A glycine in the middle of a helix leaves a shallow hollow where a side chain would otherwise stand. One such glycine marked the binding site on this target, a DUF4398 domain-containing protein from an unclassified Pseudomonas.

The target sequence was: MINSSRTLLLTLAIGGSLALAGCAGNPPTEQLASANAVIKSAEAAGGPEYAPADMKAAQDKMTQAQLLMQGQEYEQARRLIEQAEADARVAERRALAGKAQRGLHDAQQGVQQIREEGSRTPIIVQ

The starting design, a 63-residue minibinder, was: SPEVEDKLITLTLITLIDIIALKAKMRKRGGGTERERRRLRRLKRAHAILLTSLNEELAVDAA

Predicted complex (target, then binder):
């Protein structure tokens, strides 16, 4: 049994695996930046108040993606980052819609009060 | 939603008409009473809320 042959074959197998890992993809830097921007936009729109579950899901997926990136599992990390961005977009839309509906309700009450007060013009006594 | 948008547009226009009518009434008198000035401020505030809410509703599809 030739120990040099076994050592050479193991070295080539390791080298081959490194080449395949190098073809597996790049770190998902662009997707990470995009997802963070949407999460910040959803926070500014009121996502924690109007869509707390979607905000939590987005944040949890970003945390999981960070762990995958540390293990160099970039394709799985990218997929989670894209899902986190989708959750954040839902949160942003729900926050905008919720605020619009609240504003409509508040304005309806305010305008109704203003109009009712105007119709109660005091009677002028001589 | 189209229903919320329609309500926002309608109430915004109604409130604007009320503002314009009140301003015209106050101008015809050479100025307004304090009650009329308070009423005008409240209508303007309601109109501003409606414009903000309309912008938020229009932004839903862009998100």
């Amino acid at each position: 049994m030739i120990n040099s042959s076994r050592t050479l074959l193991l070295t080539l197998a390791i080298g081959g695996s490194l080449a395949l890992a190098g073809c597996a993809g790049n770190p998902p830097t662009e997707q990470l930046a995009s997802a963070n921007a949407v999460i910040k936009s959803a926070e500014a729109a009121g996502g924690p108040e109007y869509a707390p579950a979607d905000m939590k899901a987005a944040q949890d997926k970003m945390t999981q993606a960070q762990l995958l990136m540390q293990g160099q599992e970039y394709e799985q990390a990218r997929r989670l980052i894209e899902q986190a961005e989708a959750d954040a977009r839902v949160a942003e839309r729900r926050a905008l819609a919720g605020k619009a509906q609240r504003g409509l309700h508040d304005a309806q009450q305010g305008v109704q009060q203003i109009r009712e007060e105007g119709s109660r013009t005091p009677i002028i006594v001589q | 939603s189209p229903e919320v948008e329609d309500k926002l547009i309608t109430l915004t226009l109604i409130t604007l008409i009320d503002i314009i009518a009140l301003k015209a009434k106050m101008r015809k008198r050479g100025g307004g009473t304090e009650r009329e000035r308070r009423r005008l401020r409240r209508l303007k505030r309601a109109h501003a809320i409606l414009l903000t809410s309309l912008n938020e509703e229009l932004a839903v599809d862009a998100a």

The binder's second helix ran past that glycine, target G103, while its first helix met target L104, A107, Q108 and R115. All structures and binding outcomes described here were predicted by computer, and none was measured.

The first round made the edit D18W in the binder's first helix, where the aspartate formed a salt bridge with target R115. The predicted effect was strongly positive, and the variant became the best design so far. W18 lay against target V111 and R115, although binder L11 lost contact with target A107. The new packing may have helped, but so may the removal of aspartate, a poor helix former whose charge is costly near nonpolar surface.

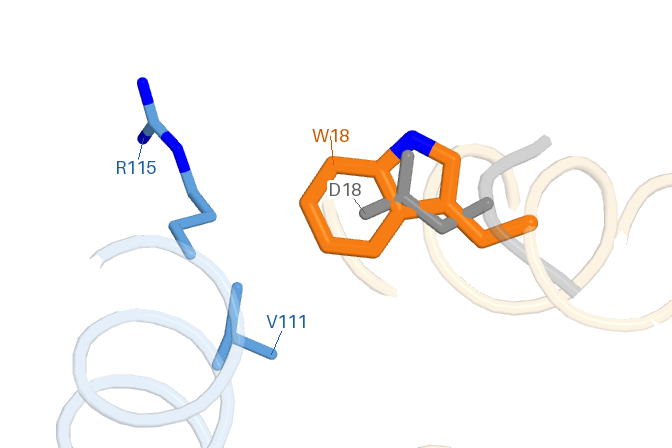
D18W is shown with the old side chain in gray, the new one in orange, and target V111 and R115 in blue. Throughout, dashed lines are the polar contacts of just the one model drawn; the discussion ignores those that don't recur across predictions.

Round two tried L43F in the second helix, where the leucine rested on target I114. The edit was predicted to impair binding severely and was dropped. The variant could not be placed reliably on the target, so its contacts were unknown; a rigid aromatic ring was probably too bulky here.

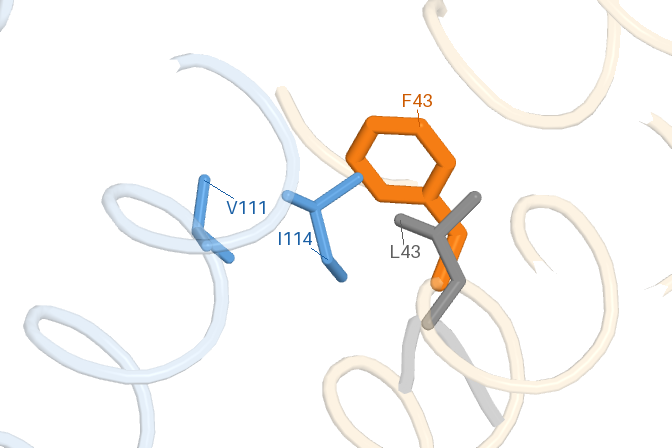
L43F is shown with target V111 and I114.

In round three, S53R replaced a serine that sat against target A100 and G103. The predicted effect was strongly negative, and serine stayed. No dependable bound arrangement emerged. Alanine and glycine let helices approach closely, which likely left no room for a long, charged arginine.

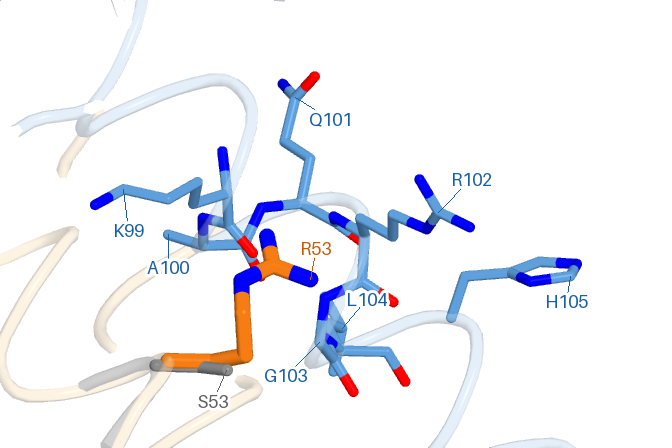
S53R is overlaid on the earlier design's pose, beside target residues K99 through H105.

Round four returned to the leucine on target I114 with L43W. This was predicted to be highly damaging and was discarded. As with phenylalanine, the binder's placement became uncertain, reinforcing the inference that this position could not house a large ring.

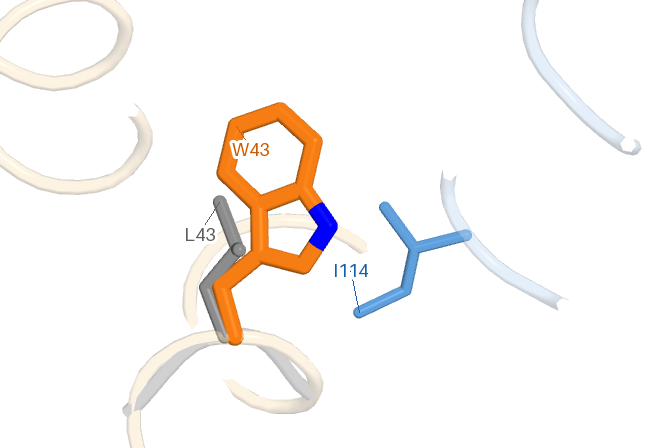
L43W is overlaid on the earlier design's pose, next to target I114.

Round five reversed a charge with E56R. The glutamate lay along target L96, K99 and A100 and hydrogen-bonded to the backbone of A100. Arginine was predicted to impair binding greatly and was not kept. It touched only K99, and binder V60 and A63 lost their respective packing and backbone hydrogen bond with target R93. A positive charge near K99, together with the missing bond to A100, may have loosened this end of the helix.

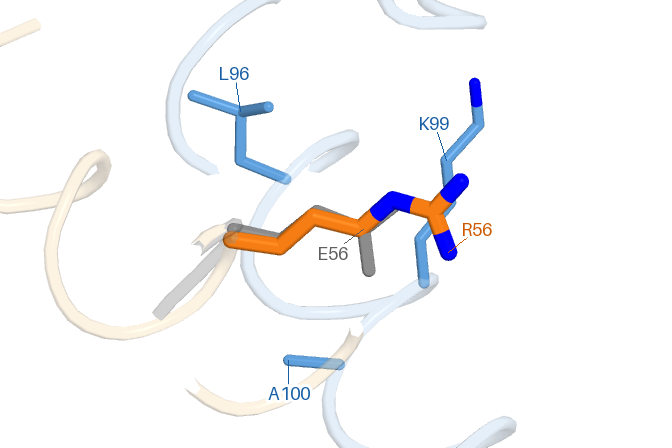
E56R is shown with target L96, K99 and A100.

In round six, A46I enlarged a second-helix alanine that only grazed target A107 and V111. The edit was predicted to improve binding, so the best design so far now carried D18W+A46I. The isoleucine settled against target A107 and G110. It probably filled the hollow over this glycine, burying nonpolar surface that alanine could not reach.

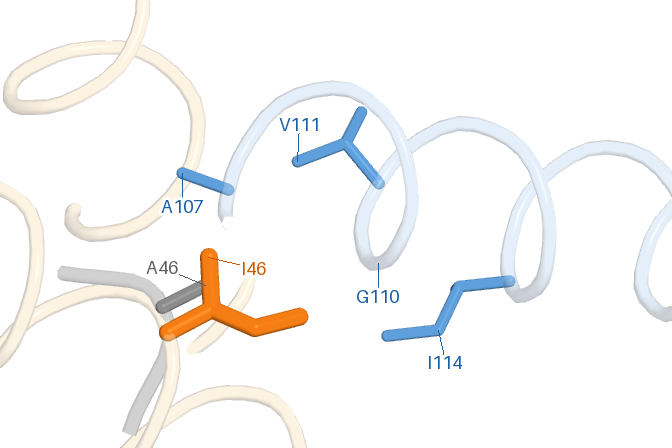
A46I is shown with target A107, G110, V111 and I114.

Round seven shortened the leucine on target I114 with L43V. The edit was predicted to be tolerated, but without a gain it was not adopted. Valine scarcely reached I114; elsewhere, binder L11 regained target A107 and binder W18 lost target R115. The position apparently accepted a smaller side chain much more readily than a larger one.

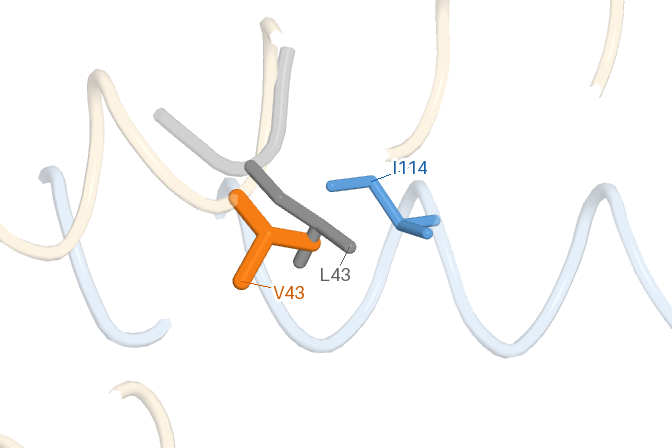
L43V is shown beside target I114.

Round eight tested E56I, replacing the glutamate that spanned target L96, K99 and A100. The predicted effect was negative, and glutamate remained. Isoleucine held on to L96 and A100 but gave up K99 and the hydrogen bond, while binder V60 and A63 parted from target R93 and E92, respectively. Nonpolar packing seemed to replace only part of what glutamate supplied.

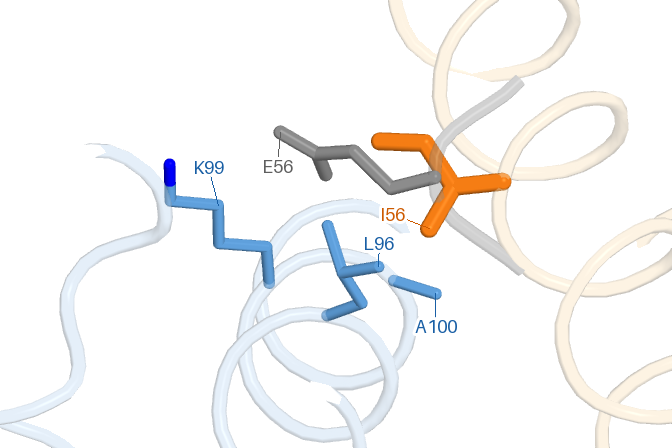
E56I is shown with target L96, K99 and A100.

In round nine, V4I added a carbon to a first-helix valine in contact with target Q101. Predicted binding was essentially unchanged, and valine was retained. Isoleucine reached target L104 as well as Q101, but this extra contact at the edge of the interface perhaps buried too little to matter.

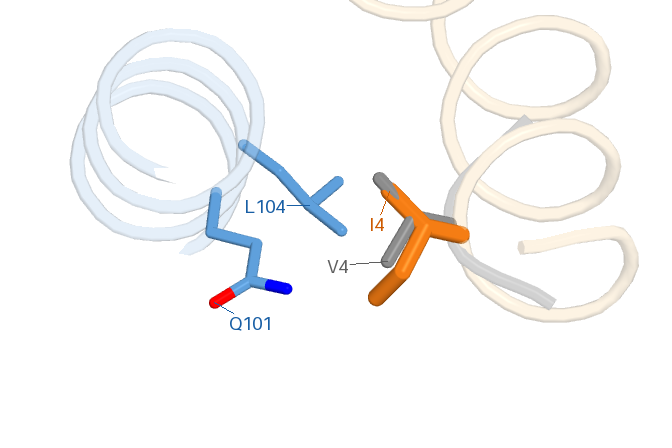
V4I is shown with target Q101 and L104.

Round ten introduced E56P at the glutamate bonded to the backbone of target A100. It was predicted to be severely damaging and was rejected. Proline merely brushed target L96. Binder S53 lost target A100 and binder V60 lost target R93 and L96, although binder V4 picked up A100. Besides removing the glutamate's contacts, proline may have distorted the helix, since it lacks a backbone amide hydrogen.

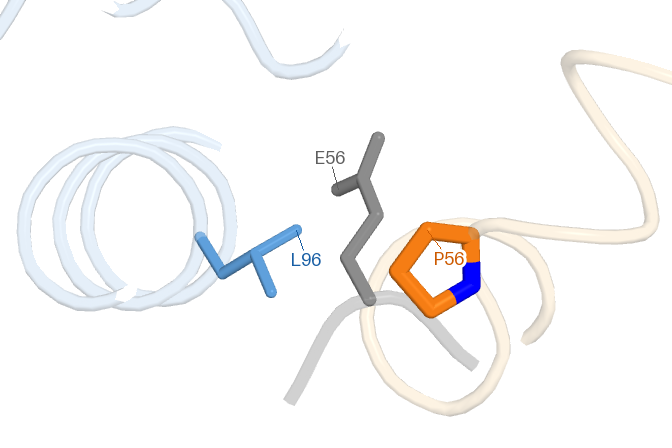
E56P is shown near target L96, with the old binder overlaid on the new pose.

In round eleven, L8G removed a first-helix side chain that leaned on target L104. This was predicted to impair binding, so leucine stayed. Glycine hardly met L104, and contacts shifted elsewhere: binder V4 and S53 made new interactions with target A100, while binder E56 lost target L96 and binder V60 lost target R93. Both lost hydrophobic packing and a more flexible helix were plausible causes.

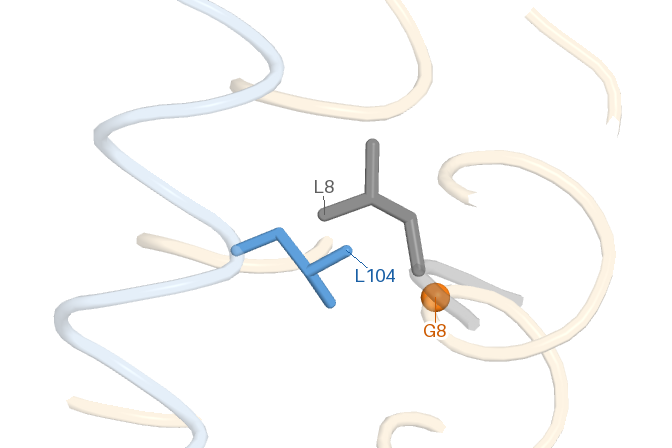
L8G is shown beside target L104.

Round twelve made K7Q at the neighboring lysine, which also rested on target L104. The predicted effect was neutral, and the edit was not carried forward. Glutamine preserved that contact and added a hydrogen bond to target Q108. Exposed hydrogen bonds compete with water, which may explain why this one brought no advantage.

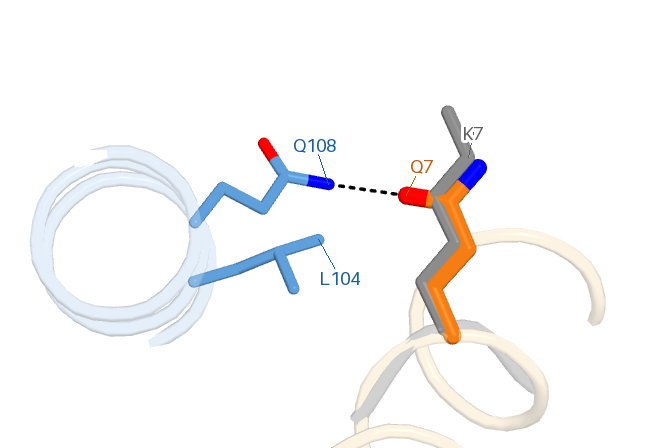
K7Q is shown with target L104 and Q108.

In round thirteen, S53A took the hydroxyl off the serine facing target A100 and G103. Alanine was predicted to be tolerated, though it did not displace the best design so far. It touched the same residues, while binder L11 slipped off target Q108. Set beside the arginine result, this suggested that small size mattered more here than the hydroxyl.

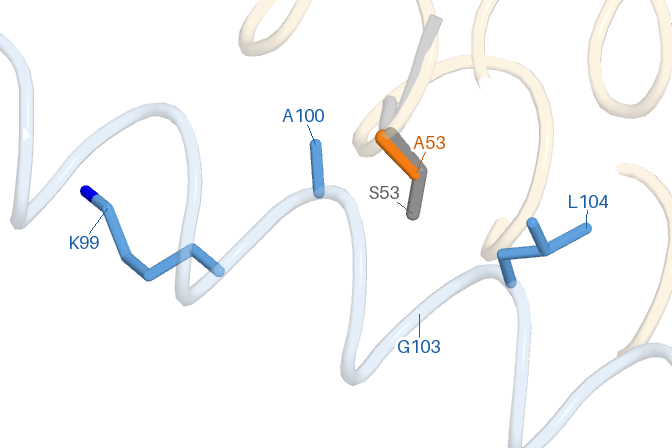
S53A is shown with target K99, A100, G103 and L104.

Round fourteen tried T12I at a first-helix threonine with no lasting contact with the target. Predicted binding stayed about level, and threonine was kept. Isoleucine likewise failed to engage the target, so its added hydrophobic surface presumably had nothing there to cover.

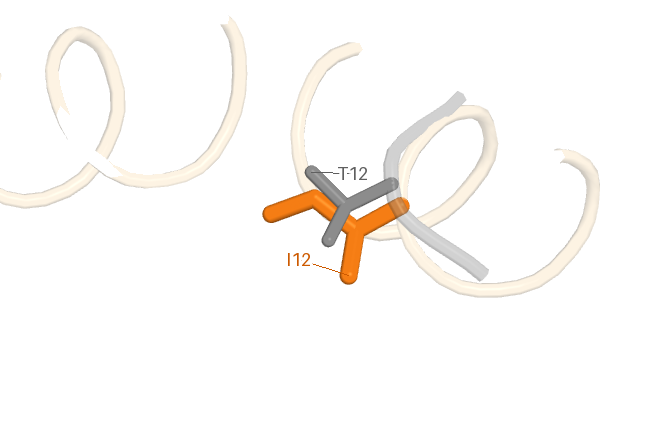
T12I is shown with no target residue near enough to draw.

In round fifteen, W18Q replaced the tryptophan lying against target V111 and R115. The predicted effect was negligible, and tryptophan stayed. Glutamine made no persistent target contact, while binder L11 recovered target A107. The ring therefore appeared dispensable, at least with I46 present, and the gain in round one may have owed more to losing aspartate than to adding tryptophan.

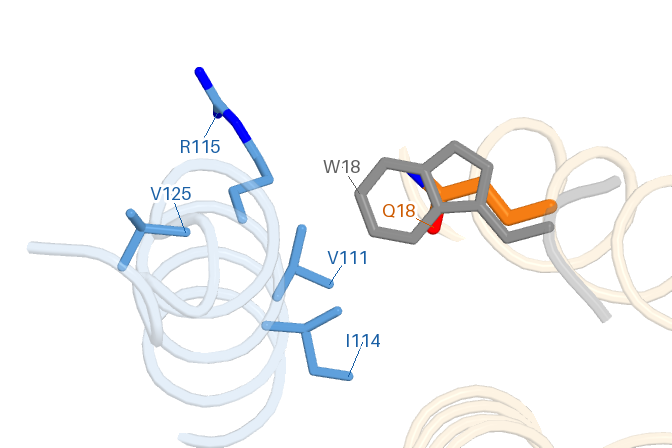
W18Q is shown with target V111, I114, R115 and V125.

Round sixteen tested I46M at the isoleucine seated on target A107 and G110. Methionine was predicted to be damaging and was set aside. It kept G110 but traded A107 for target V111 and I114. A compact, branched side chain probably fitted the hollow better than a long, flexible one that reached beyond it.

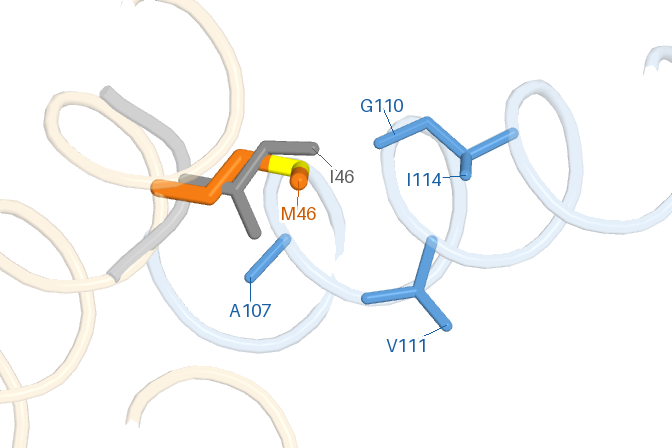
I46M is shown with target A107, G110, V111 and I114.

In round seventeen, E56G deleted the side chain that lay across target L96, K99 and A100. The predicted effect was sharply negative, leaving glutamate in place. Glycine made only glancing contact with L96; binder V60 lost target R93, and binder A63 lost both its contact with target E92 and its backbone hydrogen bond to R93. Every replacement at position 56 had disturbed contacts farther along the chain, suggesting that glutamate anchored the binder's C-terminal end.

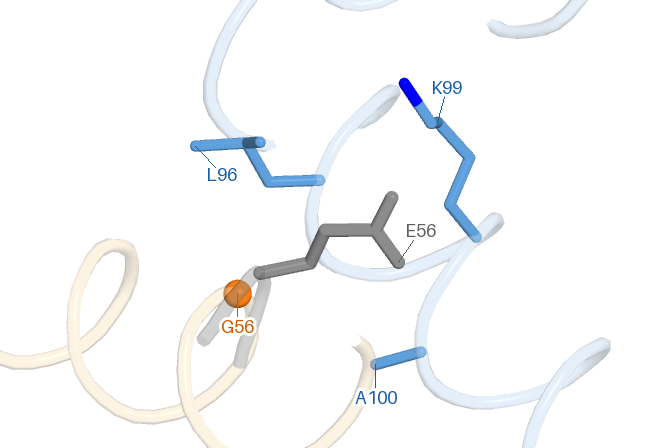
E56G is shown with target L96, K99 and A100.

Round eighteen made R39Q at a second-helix arginine that by then only skimmed target I114, E117, G118 and T121. The edit was predicted to be tolerated without benefit and was not adopted. Glutamine rested on I114, and binder L11 regained target A107. The loosely placed arginine had probably contributed little, and the new contacts did not translate into a gain.

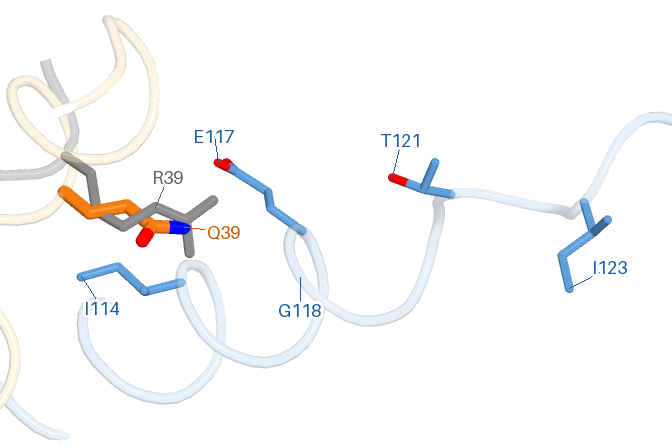
R39Q is shown with target I114, E117, G118, T121 and I123.

The best design overall was D18W+A46I, which had a confidently modelled interface and was predicted to bind far better than the starting design.

Its sequence was: SPEVEDKLITLTLITLIWIIALKAKMRKRGGGTERERRRLRRLKRIHAILLTSLNEELAVDAA

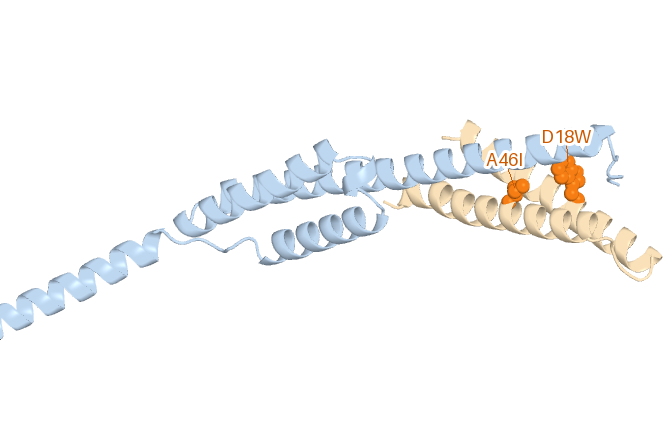
The whole final complex is shown with the target in pale blue, the binder in pale orange, and the side chains changed by D18W+A46I as orange spheres.

Taken together, the predictions favored a binder whose side chains matched the relief of the target's helical surface. On the binder's second helix, position 46 was best served by isoleucine over target A107 and G110, where alanine seemed too short and methionine too long. Position 53 called for a small residue, serine or alanine, against target A100 and G103. Position 43 suited a modest aliphatic residue, leucine or valine, beside target I114. At position 56, glutamate outperformed every alternative tried, combining packing along target L96, K99 and A100 with a hydrogen bond to the target backbone. The salt bridge from binder R42 to target E117 and the packing of binder I49, L50, V60 and A63 completed this side of the interface, although no edit tested them directly.

On the first helix, the predictions favored leucine over glycine at position 8, against target L104, and a neutral residue, tryptophan or glutamine, at position 18. The edits tried at positions 4, 7, 12 and 39 made little predicted difference, even when they added a contact. The choices to avoid, by the same predictions, were aspartate at 18 despite its salt bridge, aromatic rings at 43, arginine at 53, and the loss of either the leucine at 8 or the glutamate at 56.